How does a protein grip a surface where acidic side chains sit beside cysteines and exposed backbone? The acids need hydrogen-bond partners to replace the water they lose, while the sulfur-bearing residues suit close, nonpolar packing. This largely helical site on a bacterial ABM domain-containing protein asks a nanobody to manage both.

Target sequence: MALMAIAVPILPGKTEQWKRFVDELNGPRRAEFEESRCCLGVHERAFLQTSPHGDMVIVTLEGPNPEEAFRQFGTGTDDFTRWFVQQVKEIHGMDLSQPALWSMPTLEVDSAQKIEKKAA

Starting nanobody: QVQLQESGGGLVQAGDSLRLSCTTSGSLSSLMVVGWFRQAPGEEREFGASISRSGRTSYADSVKGRFTISRDNAKNTVYLQMNSLKAEDTAVYYCAARPRNSRYPPEYYDYWGQGTQVTVSS

Structure prediction before any mutation:
């Protein structure tokens, strides 16, 4: 099992839309959300961090391969995936249907396990 | 309580195809997700592919484009079509299922089959 954390800024003026998006995931679309993440084998959590410098969402993904799961968030053709992709595009300016590998976070330190750096 | 039975394993040559079947003892529609995992000797069990009740699919990078998961509700069976097999695909393949009312976190599966051996010779 591995953990990945992603910081995703909210575009100016979109925080209320993000809250409505989360209300859908906790309400009418919860079953679809659960099915999607179970199929991908990933445990997703999302946190809102507000600040004077802008709001952001911190997403944590746990599972056997959270990076592979994340790359598949936007590849389905079902209505839930299309809605999810559109919401993320509007709120964050990120297109999940086109996987972006350049923004993946790297684990740099772990207090329970030594992190080995690659040789140059 | 769901019982899963795999079939279709065997010995094949690199480049060949195989189709695995996983038959469920109950209605396939009661399961949220059915997946295929594999375990090579001395290695940890790894995810291969999964299919949800609504037909969503997910694949590990190592098999994407070569393996296809599908389901037949009438036969209570999930299939794994494995094309362009490689020596590194040699493993015991396990079918696993997660019911809609599972108490485990979403990355875990409640029920497991006994496995079927797939051996790919070079």
């Amino acid at each position: 099992m591995a953990l990945m954390a992603i910081a995703v800024p909210i575009l100016p003026g979109k925080t209320e839309q993000w809250k409505r998006f989360v209300d859908e995931l906790n309400g009418p679309r919860r079953a679809e959300f659960e099915e999607s993440r179970c199929c991908l084998g990933v445990h997703e959590r999302a946190f809102l961090q507000t600040s004077p410098h802008g709001d952001m969402v911190i997403v944590t993904l746990e599972g056997p391969n959270p990076e592979e799961a994340f790359r598949q968030f936007g590849t389905g053709t079902d209505d839930f995936t299309r809605w999810f992709v559109q919401q993320v595009k509007e709120i964050h300016g990120m297109d999940l249907s086109q996987p972006a590998l350049w923004s993946m976070p790297t684990l740099e330190v772990d207090s329970a396990q030594k992190i080995e750096k690659k040789a140059a | 309580q769901v019982q899963l039975q795999e079939s279709g394993g065997g010995l094949v040559q690199a480049g060949d195809s195989l189709r695995l079947s996983c038959t469920t003892s109950g209605s396939l529609s009661s399961l949220m997700v059915v997946g295929w995992f594999r375990q090579a000797p001395g290695e940890e069990r790894e995810f291969g592919a999964s299919i949800s009740r609504s037909g969503r699919t997910s694949y590990a990078d190592s098999v994407k484009g070569r393996f296809t998961i599908s389901r037949d509700n009438a036969k209570n069976t999930v299939y794994l079509q494995m094309n362009s097999l490689k020596a590194e695909d040699t493993a015991v393949y396990y079918c696993a299922a997660r019911p809609r009312n599972s108490r485990y976190p979403p990355e875990y599966y409640d029920y497991w089959g006994q496995g079927t051996q797939v051996t790919v010779s070079s």

All structures and binding effects described here come from prediction rather than measurement. Residues are numbered sequentially along each chain, without an antibody numbering scheme.

At the outset, the binder's CDR1 and CDR2 loops gather around target E35, C38 and C39, while CDR3 reaches toward target M1 and H43. Each candidate makes substitutions in the parent sequence, meaning the best binder design so far.

Problem: What does P106H do in CDR3?

Solution: The modelled interaction gets weaker. Proline rests against target C38 and H43, whereas histidine keeps C38 but trades H43 for E34. The compact, rigid proline ring may seat the loop better.

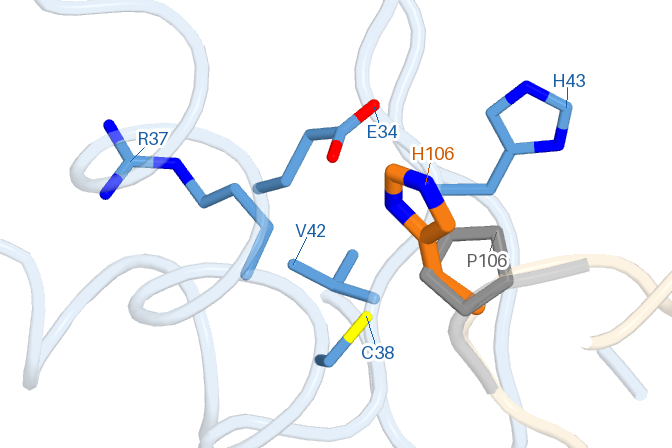
P106H near target E34, C38 and H43, with the old side chain gray, the new one orange and target residues blue. In every panel, a dashed line is a polar contact in that particular model; the text counts only contacts that most of the models share.

Problem: How do S50D and S58A fare together in CDR2?

Solution: They are predicted to impair binding severely. In the parent sequence, S50 hydrogen-bonds to the backbone of target C39, while S58 lies against target C39 and L40 and bonds to Q72. The candidate cannot be placed reliably on the target. Losing either hydroxyl could matter, as could the added charge.

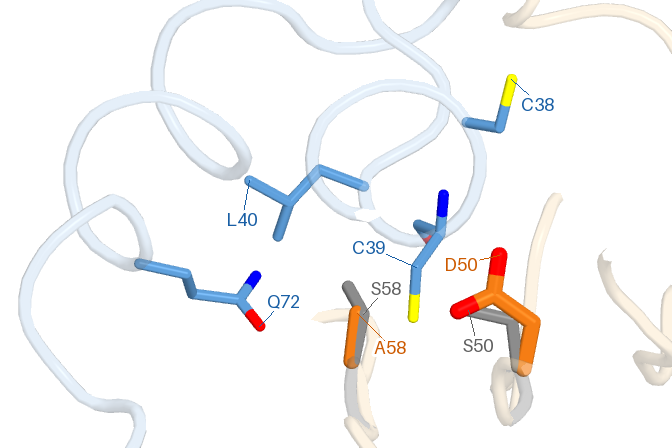
S50D and S58A overlaid on the parent's pose, with target C38, C39, L40 and Q72.

Problem: What follows from pairing R56N in CDR2 with P105Y in CDR3?

Solution: The modelled interaction gets much weaker, and no dependable binding geometry emerges. Binder R56 normally touches target S36 and forms a salt bridge with D78, while binder P105 only grazes target H43. The pair removes a long, charged side chain and a backbone constraint at once, so neither can be singled out.

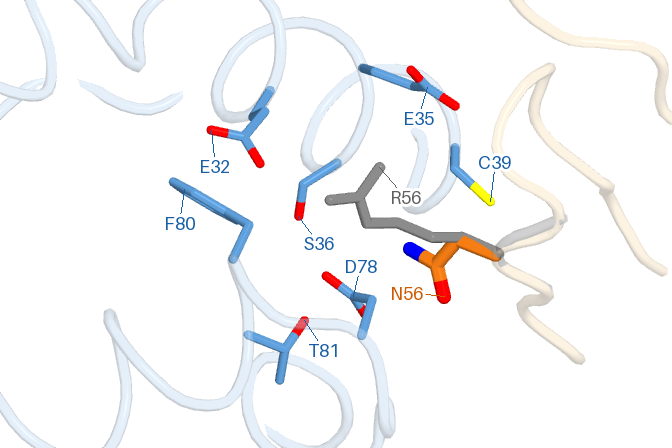
R56N overlaid on the parent's pose, near target E35, S36 and D78.

Problem: What if CDR2 carries S50V and S54K?

Solution: Predicted binding is greatly impaired, leaving the nanobody's position uncertain. Valine cannot reproduce the serine's hydrogen bond to target C39. Binder S54 holds target E35 through both backbone and hydroxyl, a short-range arrangement that lysine may not match despite its complementary charge. Either substitution could be responsible.

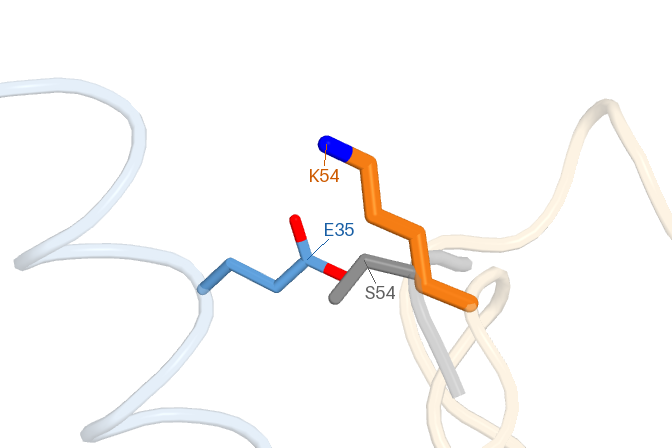
S54K beside target E35.

Problem: How does the parent sequence respond to R56Y alone?

Solution: Its modelled interaction gets far weaker. Tyrosine cannot form arginine's salt bridge to target D78, which may be a needed support in this particular parent. With no trustworthy placement of the candidate, that explanation stays tentative.

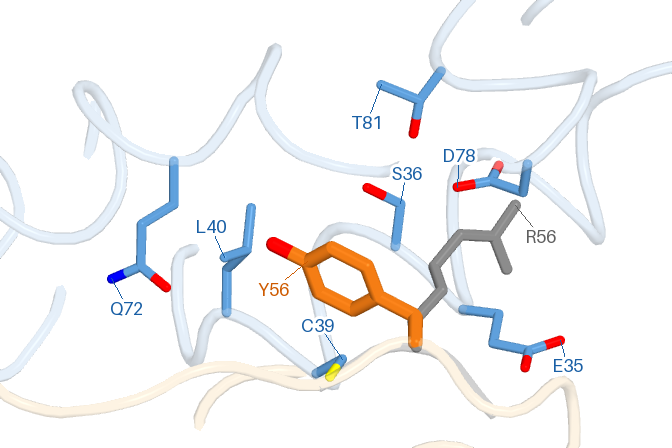
R56Y overlaid on the parent's pose, among target S36, C39 and D78.

Problem: What is the effect of V33L in CDR1?

Solution: It is predicted to impair binding sharply. Valine nestles against target C38 and C39, and the leucine candidate yields no convincing complex. Both side chains are hydrophobic, so leucine's extra length or different branching is the likely difficulty.

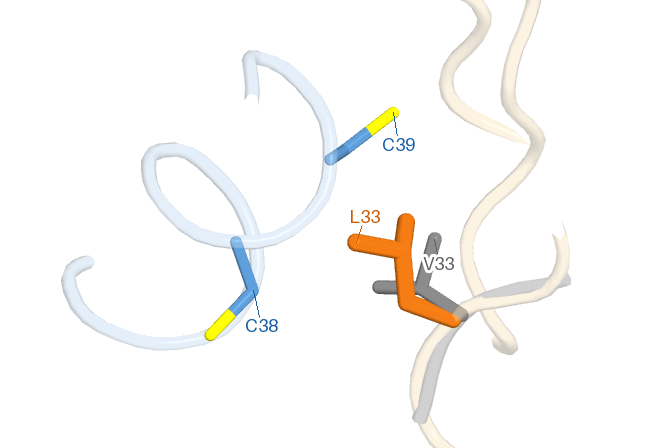
V33L overlaid on the parent's pose, beside target C38 and C39.

Problem: Where does S54E take the design?

Solution: The modelled interaction gets much weaker, with no settled arrangement of the two proteins. Serine donates a side-chain hydrogen bond to target E35. Glutamate replaces that donor with a negative charge, which probably repels the target's acid.

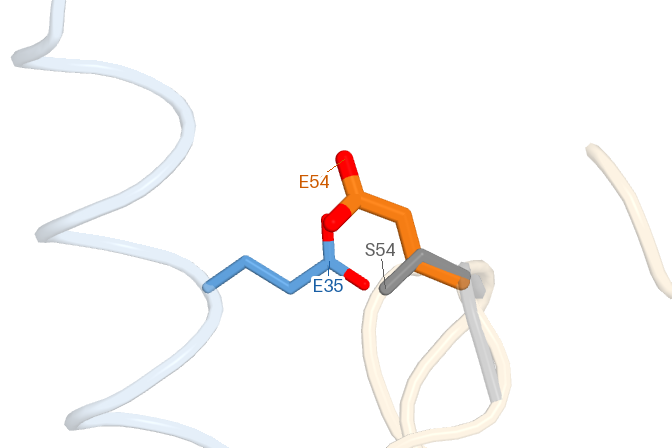
S54E overlaid on the parent's pose, next to target E35.

Problem: What happens when R56K accompanies S58W?

Solution: Together they are predicted to impair binding heavily, and the new contacts cannot be assigned. Lysine keeps the positive charge that pairs with target D78 but has less reach than arginine. Tryptophan puts a large ring where serine fits against target C39, L40 and Q72. Crowding is plausible, though this candidate does not separate the two effects.

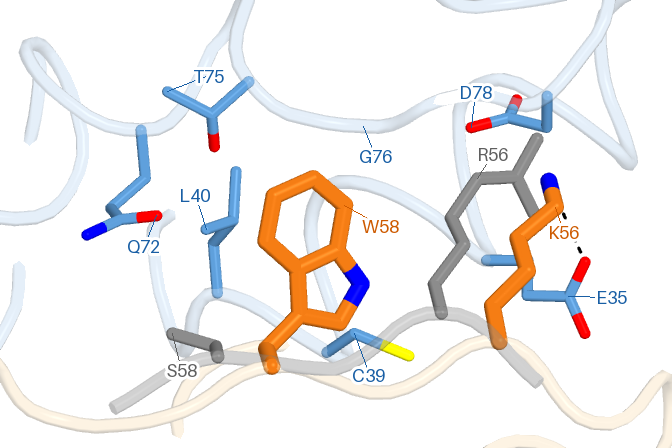
R56K and S58W with target C39, L40, Q72 and D78.

Problem: How do E107G and Y108V play out in CDR3?

Solution: The modelled interaction gets stronger, and this candidate becomes the parent sequence. Before, binder E107 presses against target M1, G41 and G63, and binder Y108 against M1. Now glycine only brushes target G41 and P64, and valine scarcely reaches M1.

Elsewhere, binder R56 gains contact with target E35, and binder P106 with target V42. Removing bulk or charge may let the surrounding interface settle, although the credit belongs to the pair for now.

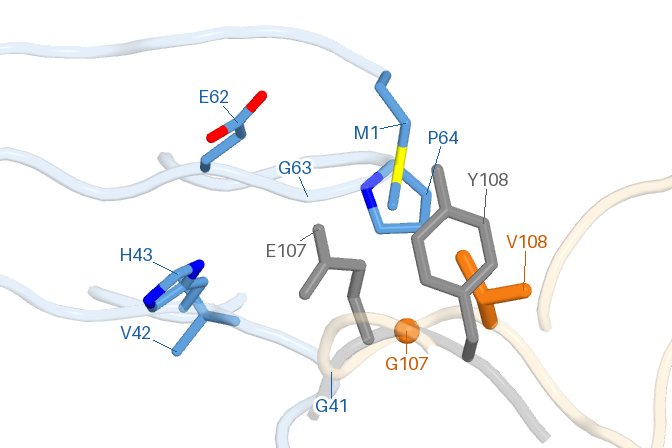
E107G and Y108V near target M1, G41, G63 and P64.

Problem: With G107 in place, what does V108Y do?

Solution: Restoring tyrosine is predicted to improve binding, and it is carried forward. Where valine makes only a glancing contact, tyrosine lies against target M1 and P64 and hydrogen-bonds to the M1 backbone. Binder P105 also gains contact with target M1.

The new parent sequence differs from the start only by E107G, which isolates glycine as beneficial. The previous candidate apparently gains in spite of its valine.

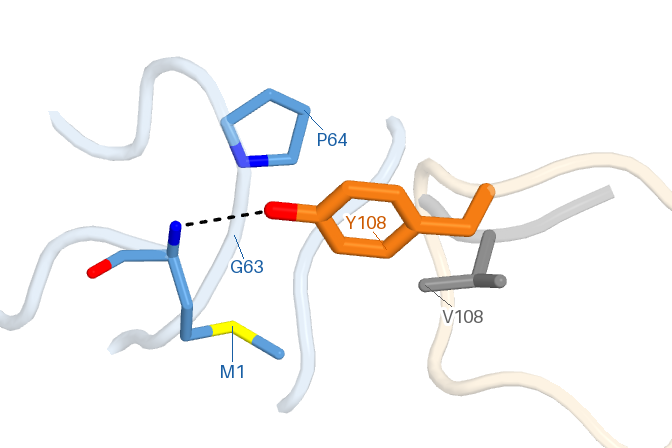
V108Y with target M1, G63 and P64.

Problem: What comes of combining S58Q with Y108I?

Solution: The modelled interaction gets far weaker, and the complex is no longer well defined. Glutamine may be too long to copy serine's bond to target Q72, and isoleucine lacks the ring and hydroxyl that tyrosine offers target M1. The loss could arise at either position.

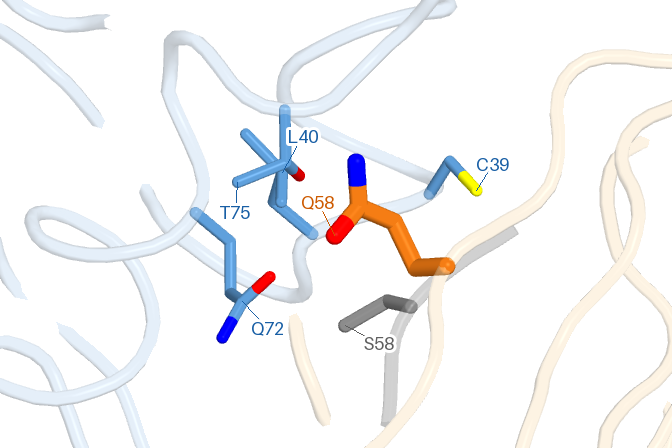
S58Q near target C39, L40, Q72 and T75.

Problem: What does R56Y do in the parent sequence that carries G107?

Solution: Predicted binding stays about the same, so the parent is kept. Here arginine touches target E35, S36, C39 and F80, forms the D78 salt bridge and hydrogen-bonds to T81. Tyrosine simply lies along target E35, S36, C39 and D78.

Packing can apparently stand in for the polar bonds here. The same substitution is very costly alongside binder E107, so a verdict can depend on the rest of the interface.

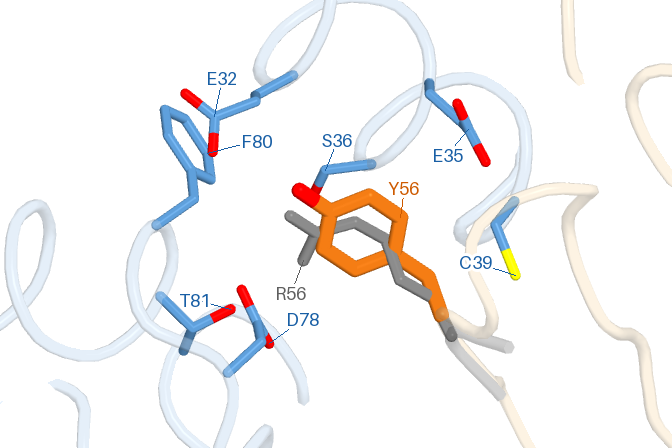
R56Y among target E35, S36, C39, D78 and F80.

Problem: How does M32K in CDR1 affect the design?

Solution: It is predicted to impair binding greatly, and no reliable docking remains. Methionine leans on target E35 and C38. A lysine near a glutamate can look attractive, but this spot seems to need uncharged packing, perhaps because stripping water from lysine costs too much.

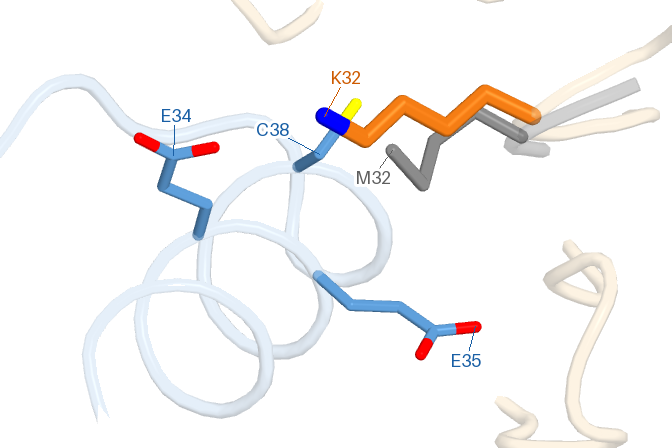
M32K beside target E34, E35 and C38.

Problem: What results from V33L together with R56M?

Solution: The modelled interaction gets weaker. Leucine touches target C38 and C39 just as valine does. Methionine rests on target E35, S36, C39 and D78, giving up the salt bridge, the T81 bond and the F80 contact. The earlier V33L result casts suspicion on leucine, but these contacts do not settle the cause.

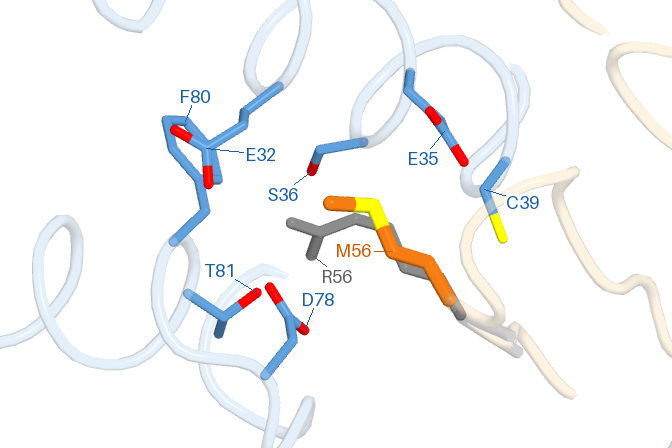
R56M with target E35, S36, C39, D78 and T81.

Problem: What about S50Y combined with P106G?

Solution: Binding is predicted to be severely impaired, with no credible fit to the target. Tyrosine adds considerable bulk where serine bonds to the backbone of target C39. Glycine removes the proline ring, which in this parent meets target G41, V42 and H43, and may loosen CDR3. Both could contribute.

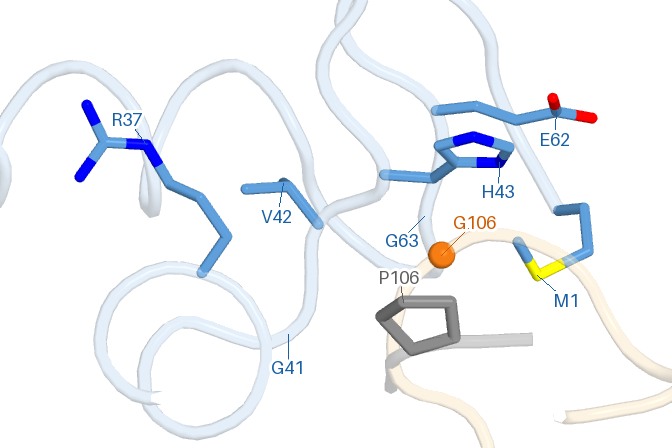
P106G near target G41, V42 and H43.

Problem: How does G107N change things?

Solution: The modelled interaction gets much weaker. Glycine hardly touches the target, whereas asparagine contacts target M1, G41, V42 and G63 and hydrogen-bonds to the E62 backbone. Binder R98 also picks up target C38.

However, binder R56, P105 and P106 lose their respective contacts with target E35, M1 and G41. A side chain at 107 seems to make its own contacts at the expense of the wider fit.

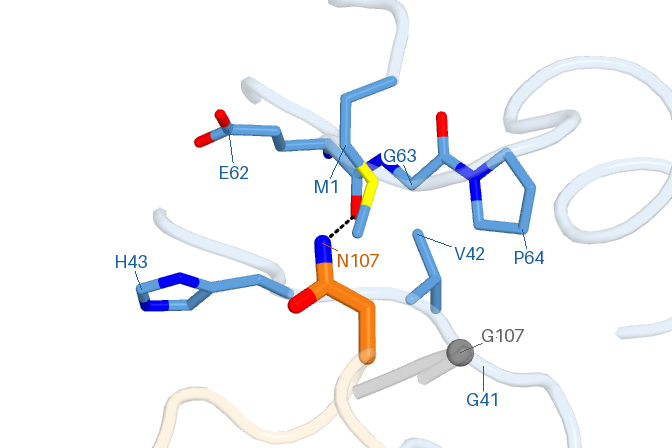
G107N among target M1, G41, V42, E62 and G63.

Problem: What does G107D do at the same position?

Solution: It is predicted to impair binding drastically. Glycine's light touch on target G41 and P64 gives way to a complex too uncertain to interpret. Glutamate, asparagine and aspartate all fare worse than glycine here, and since asparagine is neutral, limited room or backbone geometry is a likelier explanation than charge alone.

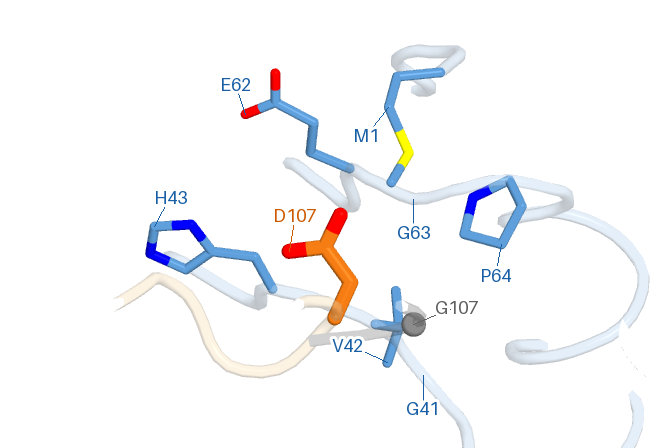
G107D near target M1, G41, E62 and P64.

Problem: What is the effect of R56M on its own?

Solution: The modelled interaction gets stronger, and the substitution is kept. Methionine gives up arginine's salt bridge and its contacts with target F80 and T81, but lies along E35, S36, C39 and D78. Binder R98 gains contact with target C38.

A flexible, nonpolar chain may follow this surface well without the cost of partly burying a charge. The result also points to V33L as the liability in the earlier pairing.

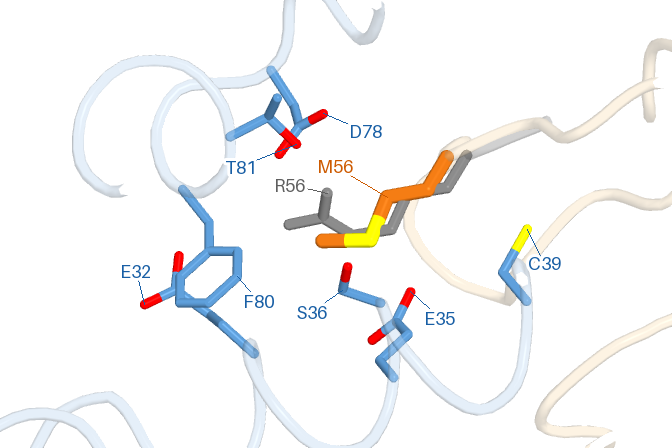
R56M alongside target E35, S36, C39 and D78.

The best design overall carries E107G and R56M. It is predicted to bind far better than the start, and its interface is modelled with confidence.

Final sequence: QVQLQESGGGLVQAGDSLRLSCTTSGSLSSLMVVGWFRQAPGEEREFGASISRSGMTSYADSVKGRFTISRDNAKNTVYLQMNSLKAEDTAVYYCAARPRNSRYPPGYYDYWGQGTQVTVSS

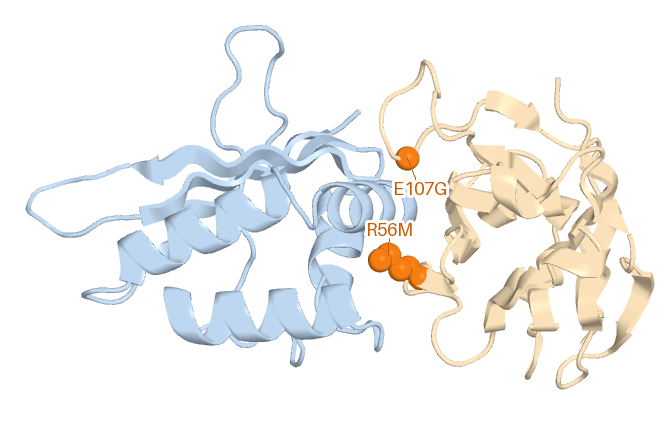
The whole final complex, with the target pale blue, the binder pale orange and side chains that differ from the start as orange spheres.

So what does this target want from a binder? The predictions favor small hydrogen-bonding residues in CDR2. Binder S52, S54 and the R53 backbone surround target E35, binder S50 meets the backbone of target C39, and binder S58 and the Y59 backbone hold target Q72. Framework D61 adds a salt bridge to target R71, though no candidate tests it.

Beside this network, the predictions favor well-fitted nonpolar side chains: methionine at binder positions 32 and 56, and compact valine at 33 against the target's cysteines. In CDR3, they favor proline at 106, glycine at 107 and a tyrosine at 108 that reaches target M1 and P64.

The binder substitutions to avoid are an acid at 54, lysine at 32, leucine at 33, histidine at 106, and acidic or amide side chains at 107. Replacing S50 or S58 also looks risky, although that evidence comes only from paired substitutions. At this site, the predictions favor a binder that keeps its short hydrogen bonds and leaves CDR3 room to settle.